# Fitting a minibinder to the helices of RelE

A protein surface that mixes greasy side chains with charged ones poses a double problem: a binder has to cover the former without burying the latter unpaired. This site on the addiction module toxin RelE from Prevotella is such a surface, with tryptophan, methionine and leucine lying among lysines, arginines and aspartates.

The target sequence: MKWNVEFTKEFLRMAKPLWKRYRSLMDDLDEFRKSLTDDPFQGVVLQPGIRKIRMAIKSKGGGKSKGARIITLTFAVDEEKAKVVLLLIYDHNQADTVDRKMVKIVAQRLGYDVDDLQDEGKTK

The starting minibinder, 91 residues long: DDEEVFVIVFNDPNTGKEVFVFVILDIAELDAEIGMTVGGETVEIASYTLTKIDDDTYIIEFTASDGNTYRVTLTIDDDSVYGIVADYEVV

The two are predicted to dock like this:
């Protein structure tokens, strides 16, 4: 099954300074996007339908542990409407923790119904 | 901040390869930074022109190192989750 990967305005706003700082970031994001089209259920589940996924920034070095953190939303109403939404991105140095309430607030401000979030791994 | 960020993803019908475009549009300076991959490989941007149609609509025409020229119409939509409506054309 192929997932539609969507970039949010907030994600792009947060990606801009990283793109300017790290020459590889565009290529890193393209590879990351492609991996999500095959399997969006990566990284750590923060709550059903919300995940934190690590992404290496190749020009920065240090692999995934020193790279970016990406917060994703998954909507799987049916296979034709399955999508993964890129909500937030930040360098691991910018924040060690992500406030779950803040994630929901941002998602709601962007017009997502957080009660409609679905995760294939919600039984985990 | 007067910079808007856009992402456009499409399949080039001539090559069958996926094109991924990242644009930072500086509205105040009327300038752009463009990054692009074709088939997962970064492609250099040789030149571009930026035309302001109105406060919400811009056209970027750019030539990549692959020899192709692309035209992208960018529409800023503050009410949209994505902030963008884009059309593209391979010239």

Every structure and outcome here was computed, and none comes from a binding experiment. At each step, a script made changes to the baseline, meaning the best design up to that point.

## Step 1: E33D and V81F

The binder's E33 lay against target W19. Its loop residue V81 touched target T8, L110 and Y112 and shared a backbone hydrogen bond with K9.

The pair gave a predicted gain and became the baseline. D33 still met W19, while F81 kept the backbone bond and rested on target R109 and L110. The broad ring may suit those long side chains, though either change could have been responsible.

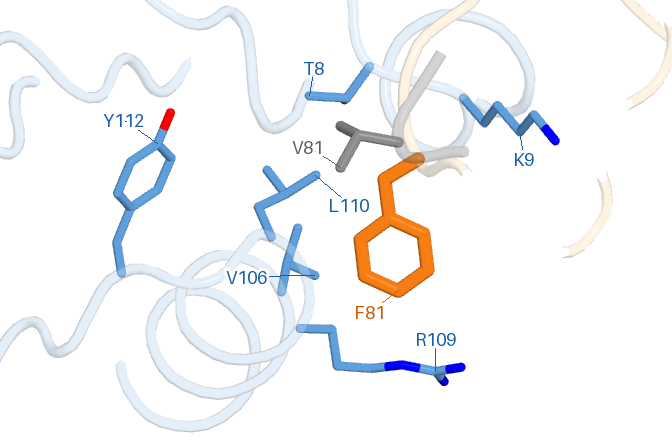
V81F near target K9, R109 and L110, with the old side chain gray, the new one orange and target residues blue. In every panel, a dashed line is a polar contact in that particular model; the discussion ignores those that don't recur across predictions.

## Step 2: I24K and G40K

On the binder's second strand, I24 packed against target K16, W19 and K20. G40, in a loop, only grazed target D27, D30 and K34.

A large predicted loss followed, and the complex could not be modelled with confidence. A lysine at 24 would replace hydrophobic packing with positive charge beside two target lysines, a plausible cause.

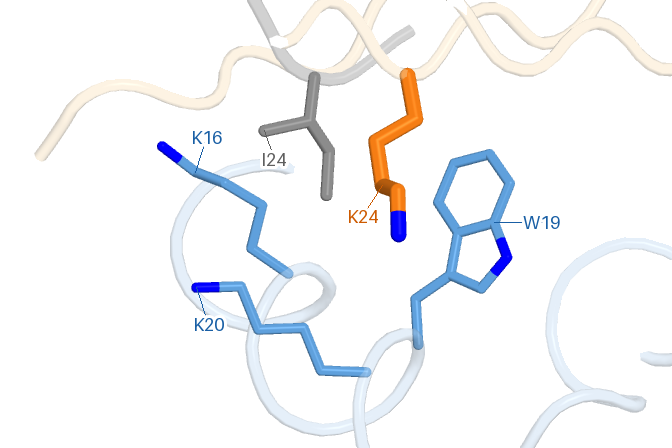
I24K beside target K16, W19 and K20.

## Step 3: G40Y and F81L

Binder G40 had little contact to give up, whereas F81 leaned on target R109 and L110.

The result was a predicted loss. Y40 reached target K34 and L81 kept the ring's partners, but binder F20 slipped off target L29. These contacts offer no clear explanation.

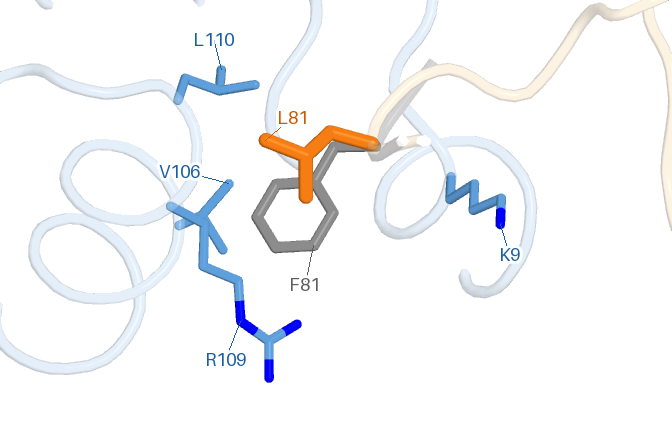
F81L near target K9, R109 and L110.

## Step 4: V9Q and G35M

The binder's V9 sat against target R33, and G35, on the third strand, skimmed target W19 and M26.

This brought a large predicted loss. Q9 found no stable partner. M35 reached W19, M26 and D27 on the target, but binder F20 lost L29 and I24 lost K20, suggesting that the added bulk displaced better packing.

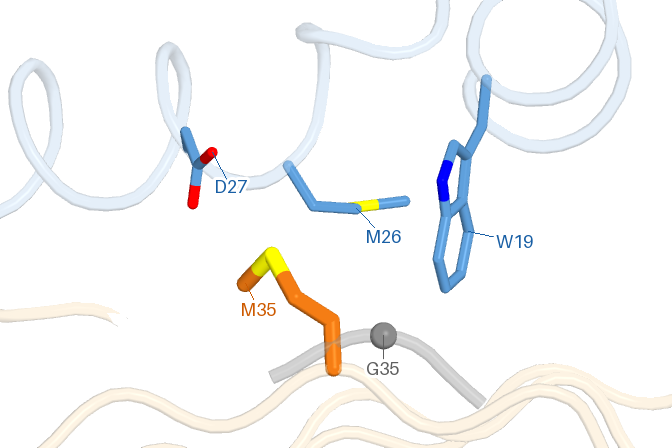
G35M facing target W19, M26 and D27.

## Step 5: D1W and D33G

Binder D1 was at the fringe of target K16, and D33 rested on target W19.

The predicted loss was large. W1 lay against target R13 and K16, while G33 hardly reached W19. Removing two acids near a lysine-rich helix may have hurt, as may placing flexible glycine in a strand.

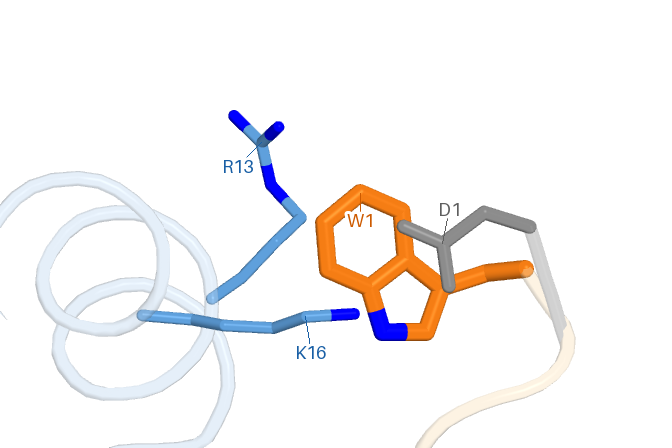
D1W beside target R13 and K16.

## Step 6: F20S and G35K

The binder's F20 spanned target F7, M26, L29 and D30, while G35 made only glancing contact with W19 and M26.

Together the changes caused a large predicted loss, with no reliable binding pose. Serine would leave a hydrophobic patch uncovered, and lysine might crowd the surface next to it.

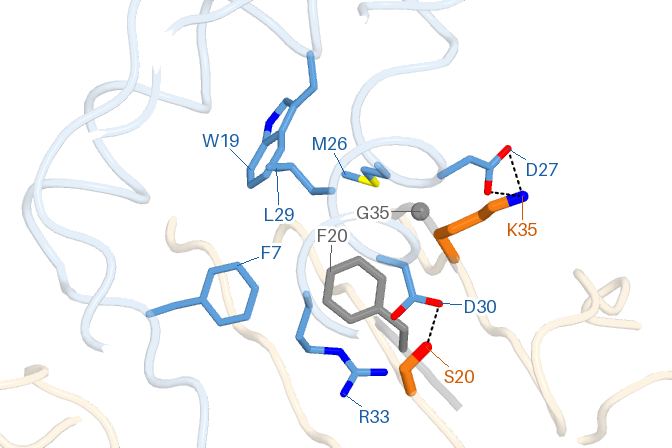
F20S and G35K across from target F7, W19, M26, L29 and D30.

## Step 7: G35Y and Y82I

Binder G35, close to target W19 and M26, was changed along with Y82, which touched target E6 and L110 and hydrogen-bonded to Y112.

The outcome was a large predicted loss, and the binder's placement became uncertain. Isoleucine cannot make tyrosine's side-chain hydrogen bond, and a ring at 35 may not fit.

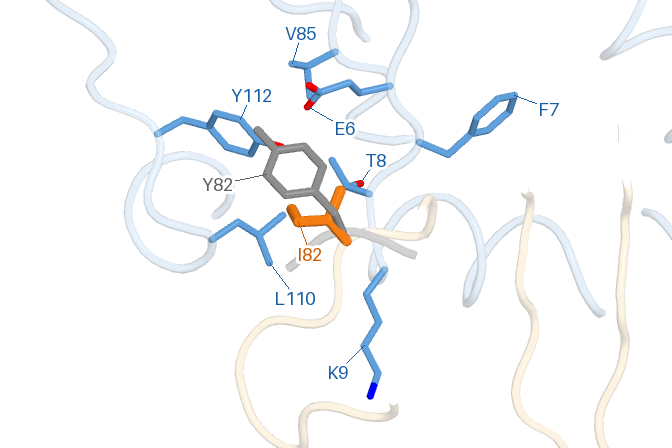
Y82I near target E6, L110 and Y112.

## Step 8: F20I and D77Y

Binder F20 covered the patch around target F7 and M26, and D77 hydrogen-bonded to target K9 through a backbone atom.

No trustworthy pose emerged from this large predicted loss. Isoleucine is hydrophobic but probably lacks the ring's reach, and tyrosine at 77 may have disturbed the loop.

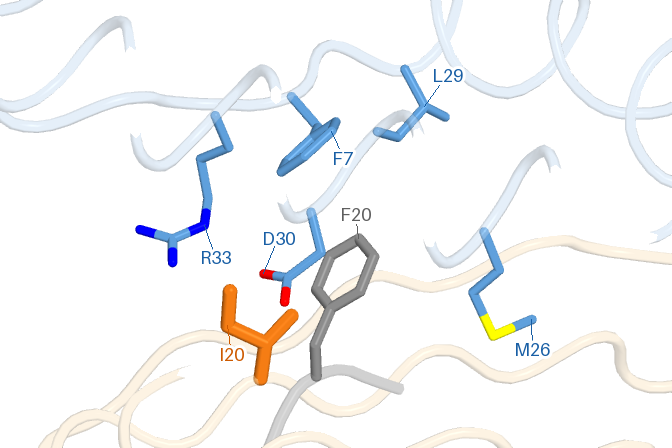
F20I opposite target F7, M26, L29 and D30.

## Step 9: E3R and E18R

The binder's E3 formed salt bridges with target K16 and K20. E18 paired with target R33, though it also sat near the like-charged D30.

Reversing both charges produced a large predicted loss and no confident complex. Arginines facing positive side chains would be expected to turn attraction into repulsion.

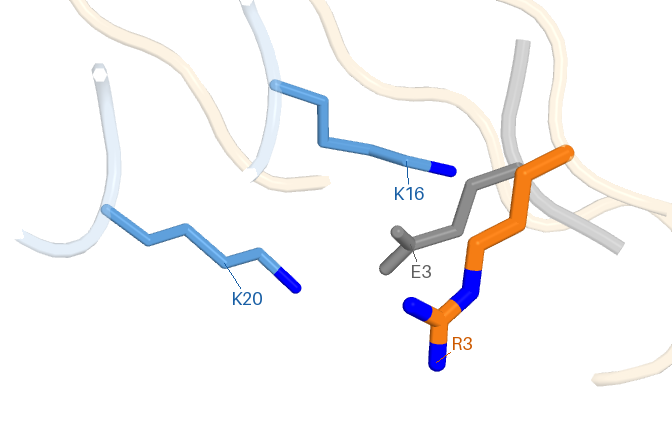
E3R beside target K16 and K20.

## Step 10: F22Y and G35W

Binder F22 packed against target W19 and M26, the same pair that G35 brushed.

Here the model predicted a large loss. Both new rings touched that pair and W35 also reached target D27, but binder F20 lost M26 and L29, and V9 lost R33. As in step 4, filling position 35 seems to have cost contacts elsewhere, although the hydroxyl on Y22 may also have mattered.

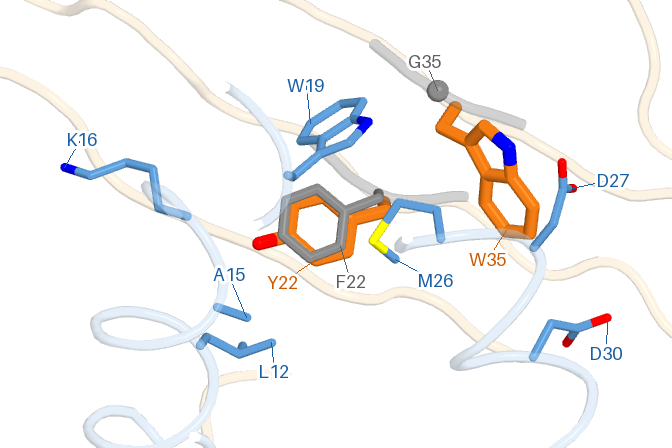
F22Y and G35W around target W19, M26 and D27.

## Step 11: M36L and A86E

The binder's M36 scarcely met target M26, and A86 had no consistent target contact.

A predicted gain made this the new baseline. Neither new side chain added contacts, but binder I84 now packed against target E6 and F7. The benefit may have been indirect, perhaps a small shift in the binder's sheet.

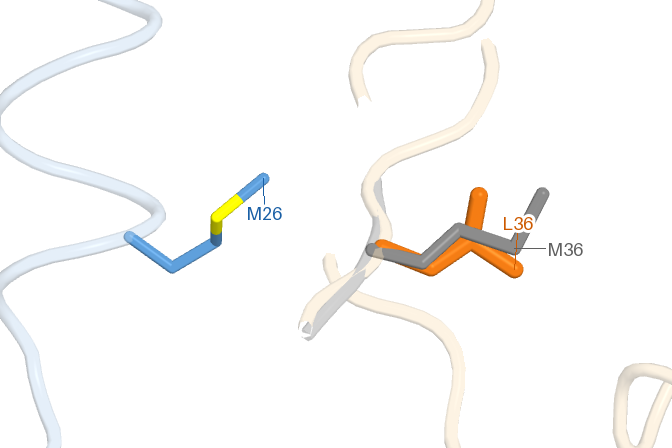
M36L near target M26.

## Step 12: V5A and V21I

On the binder's first strand, V5 touched target L12 and K16. V21 only just reached target M26.

These modest changes led to a large predicted loss. A5 kept only L12, and I21 had no lasting target contact. New salt bridges appeared elsewhere, but binder D1 lost its bridge to K16, and both E3 and I24 let go of K20. Valine's extra carbons may help seat this part of the sheet.

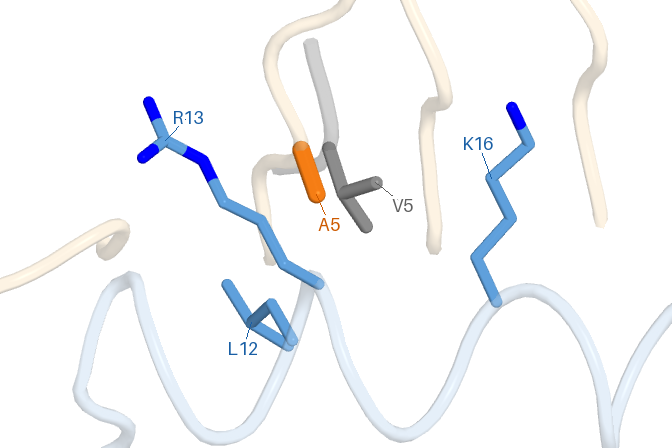
V5A next to target L12 and K16.

## Step 13: F20S and S80L

Binder F20 contacted target F7, M26, L29 and D30, and S80 made a backbone hydrogen bond involving target K9.

The variant showed a large predicted loss. S20 hydrogen-bonded to D30, probably a poor exchange for the ring's packing. L80 hardly touched K9, and the backbone bond from binder G83 to target F7 disappeared.

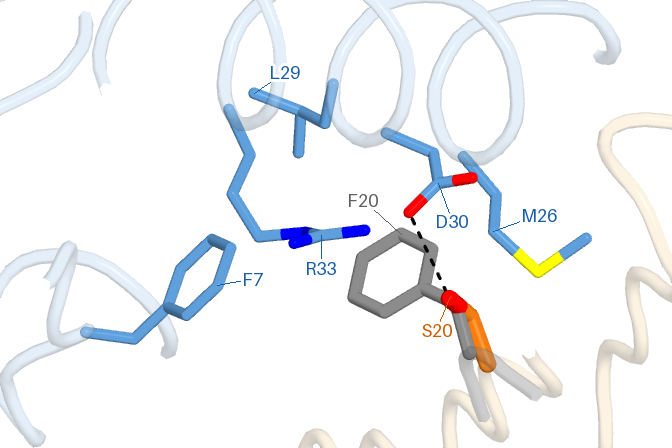
F20S facing target F7, M26, L29 and D30.

## Step 14: F81T and G83Y

The binder's F81 lay on target R109 and L110, while G83 bonded backbone to backbone with target F7.

This step ended in a predicted loss. T81 kept the K9 backbone bond and added a hydrogen bond to the backbone of L110, but lost R109. Y83 reached target L12 without the F7 bond, and binder I84 left E6 and F7, so tyrosine may have pushed the loop out of place.

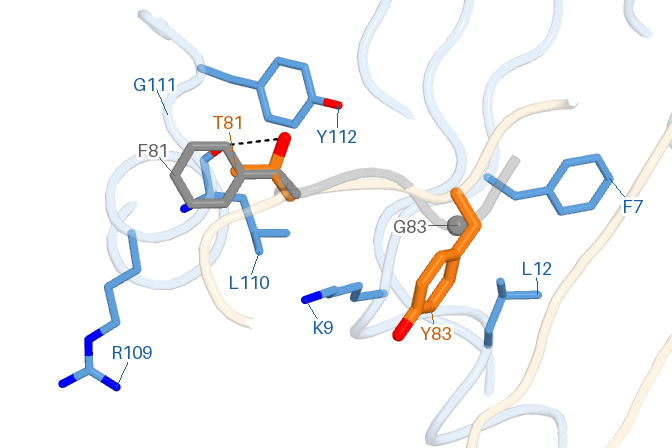
F81T and G83Y near target F7, K9, L12 and L110.

## Step 15: E3R and G40Y

Binder E3 was paired with target K16 and K20, and G40 lightly touched D27, D30 and K34.

There was a large predicted loss, without a dependable pose. G40Y had accompanied a milder loss in step 3, which points tentatively to the charge reversal at position 3.

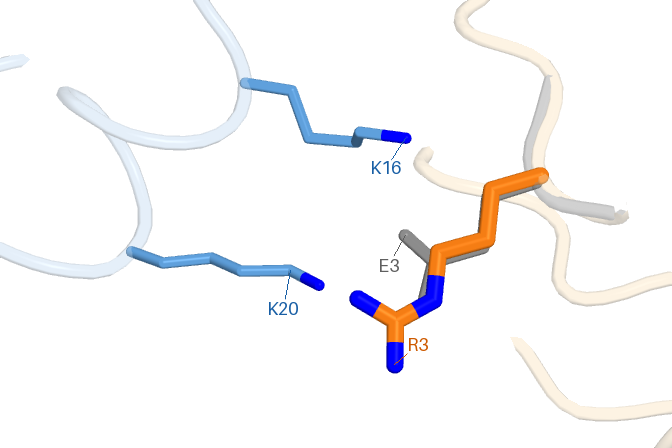
E3R beside target K16 and K20, with the variant laid onto the earlier design's pose.

## Step 16: S80A and G83P

Both binder residues made hydrogen bonds involving backbone, S80 with target K9 and G83 with target F7.

The changes delivered a predicted gain and were carried forward. Both bonds went and A80 only grazed K9, but P83 nestled against target T8, K9 and L12, and binder Y82 regained F7. Proline's compact ring may add packing and stiffen the loop where tyrosine was too bulky, though its effect was not separated from that of S80A.

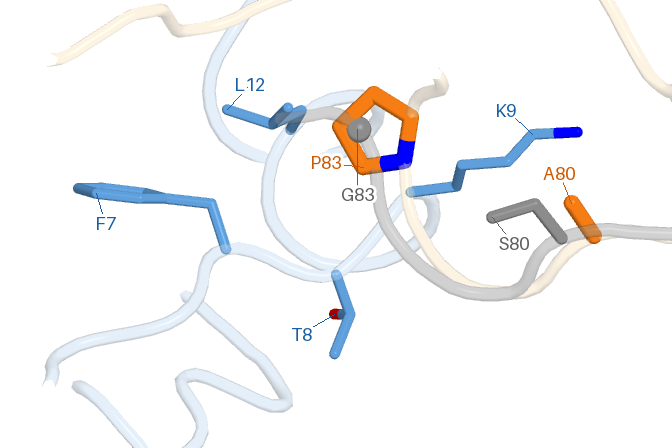
G83P and S80A near target F7, T8, K9 and L12.

## Step 17: F20I and F81A

Binder F20 still covered target F7, M26, L29 and D30. F81 now touched L110 and held its backbone bond to K9.

Removing both rings meant a predicted loss. A81 preserved those contacts, but I20 kept only D30, while binder V9 lost R33 and T37 lost its hydrogen bond to D30. Thinner packing at position 20 is the likelier cause.

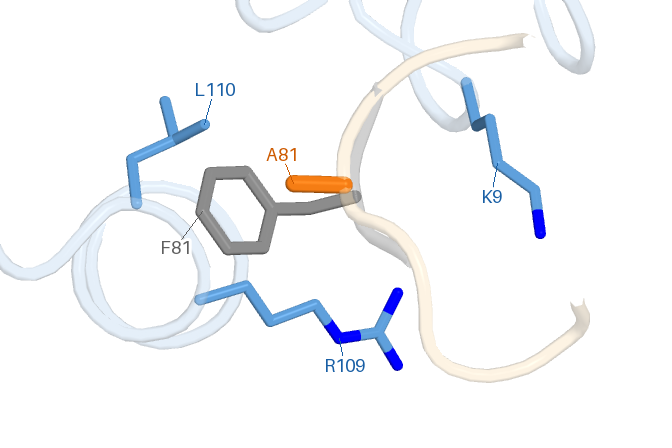
F81A near target K9, R109 and L110.

## Step 18: E18R and G35Y

The binder's E18 bridged to target R33 near D30, and G35 sat just within reach of target W19 and M26.

The prediction was a large loss, with no convincing pose. Arginine might have paired with D30, but it would also face R33. Since every replacement of G35 came with a large predicted loss, the tyrosine is equally suspect.

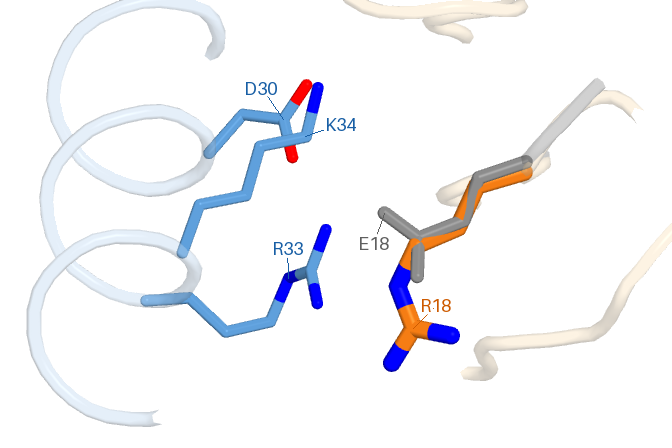
E18R near target D30, R33 and K34, with the variant laid onto the earlier design's pose.

## What this target wants

The best design came from step 16 and carried E33D, M36L, S80A, V81F, G83P and A86E. It showed a large predicted gain over the start, with a confidently modelled interface.

Its sequence: DDEEVFVIVFNDPNTGKEVFVFVILDIAELDADIGLTVGGETVEIASYTLTKIDDDTYIIEFTASDGNTYRVTLTIDDDAFYPIVEDYEVV

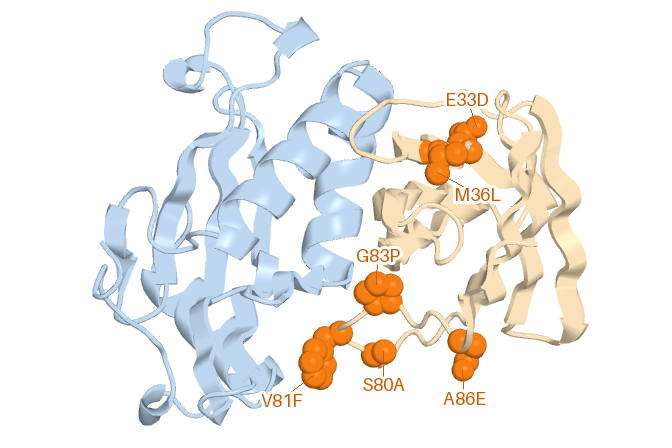
The final complex, with the target pale blue, the binder pale orange and side chains that differ from the start as orange spheres.

Changes always came in pairs, so preferences at single positions are inferences. The predictions favor a hydrophobic sheet face on the binder: V5 and V7 against target L12, F20 across F7, M26 and L29, and F22 and I24 against W19. Around it they favor acids, with binder D1 and E3 near target K16 and K20, and E18 opposite R33. In the binder's loop, they favor F81 against target L110, Y82 hydrogen-bonded to E6 and Y112, and a compact P83 against T8, K9 and L12.

The predictions argue against positive charge at binder positions 3, 18 and 24, smaller side chains at 5 and 20, and bulk in place of G35, where new contacts came at the apparent expense of existing packing.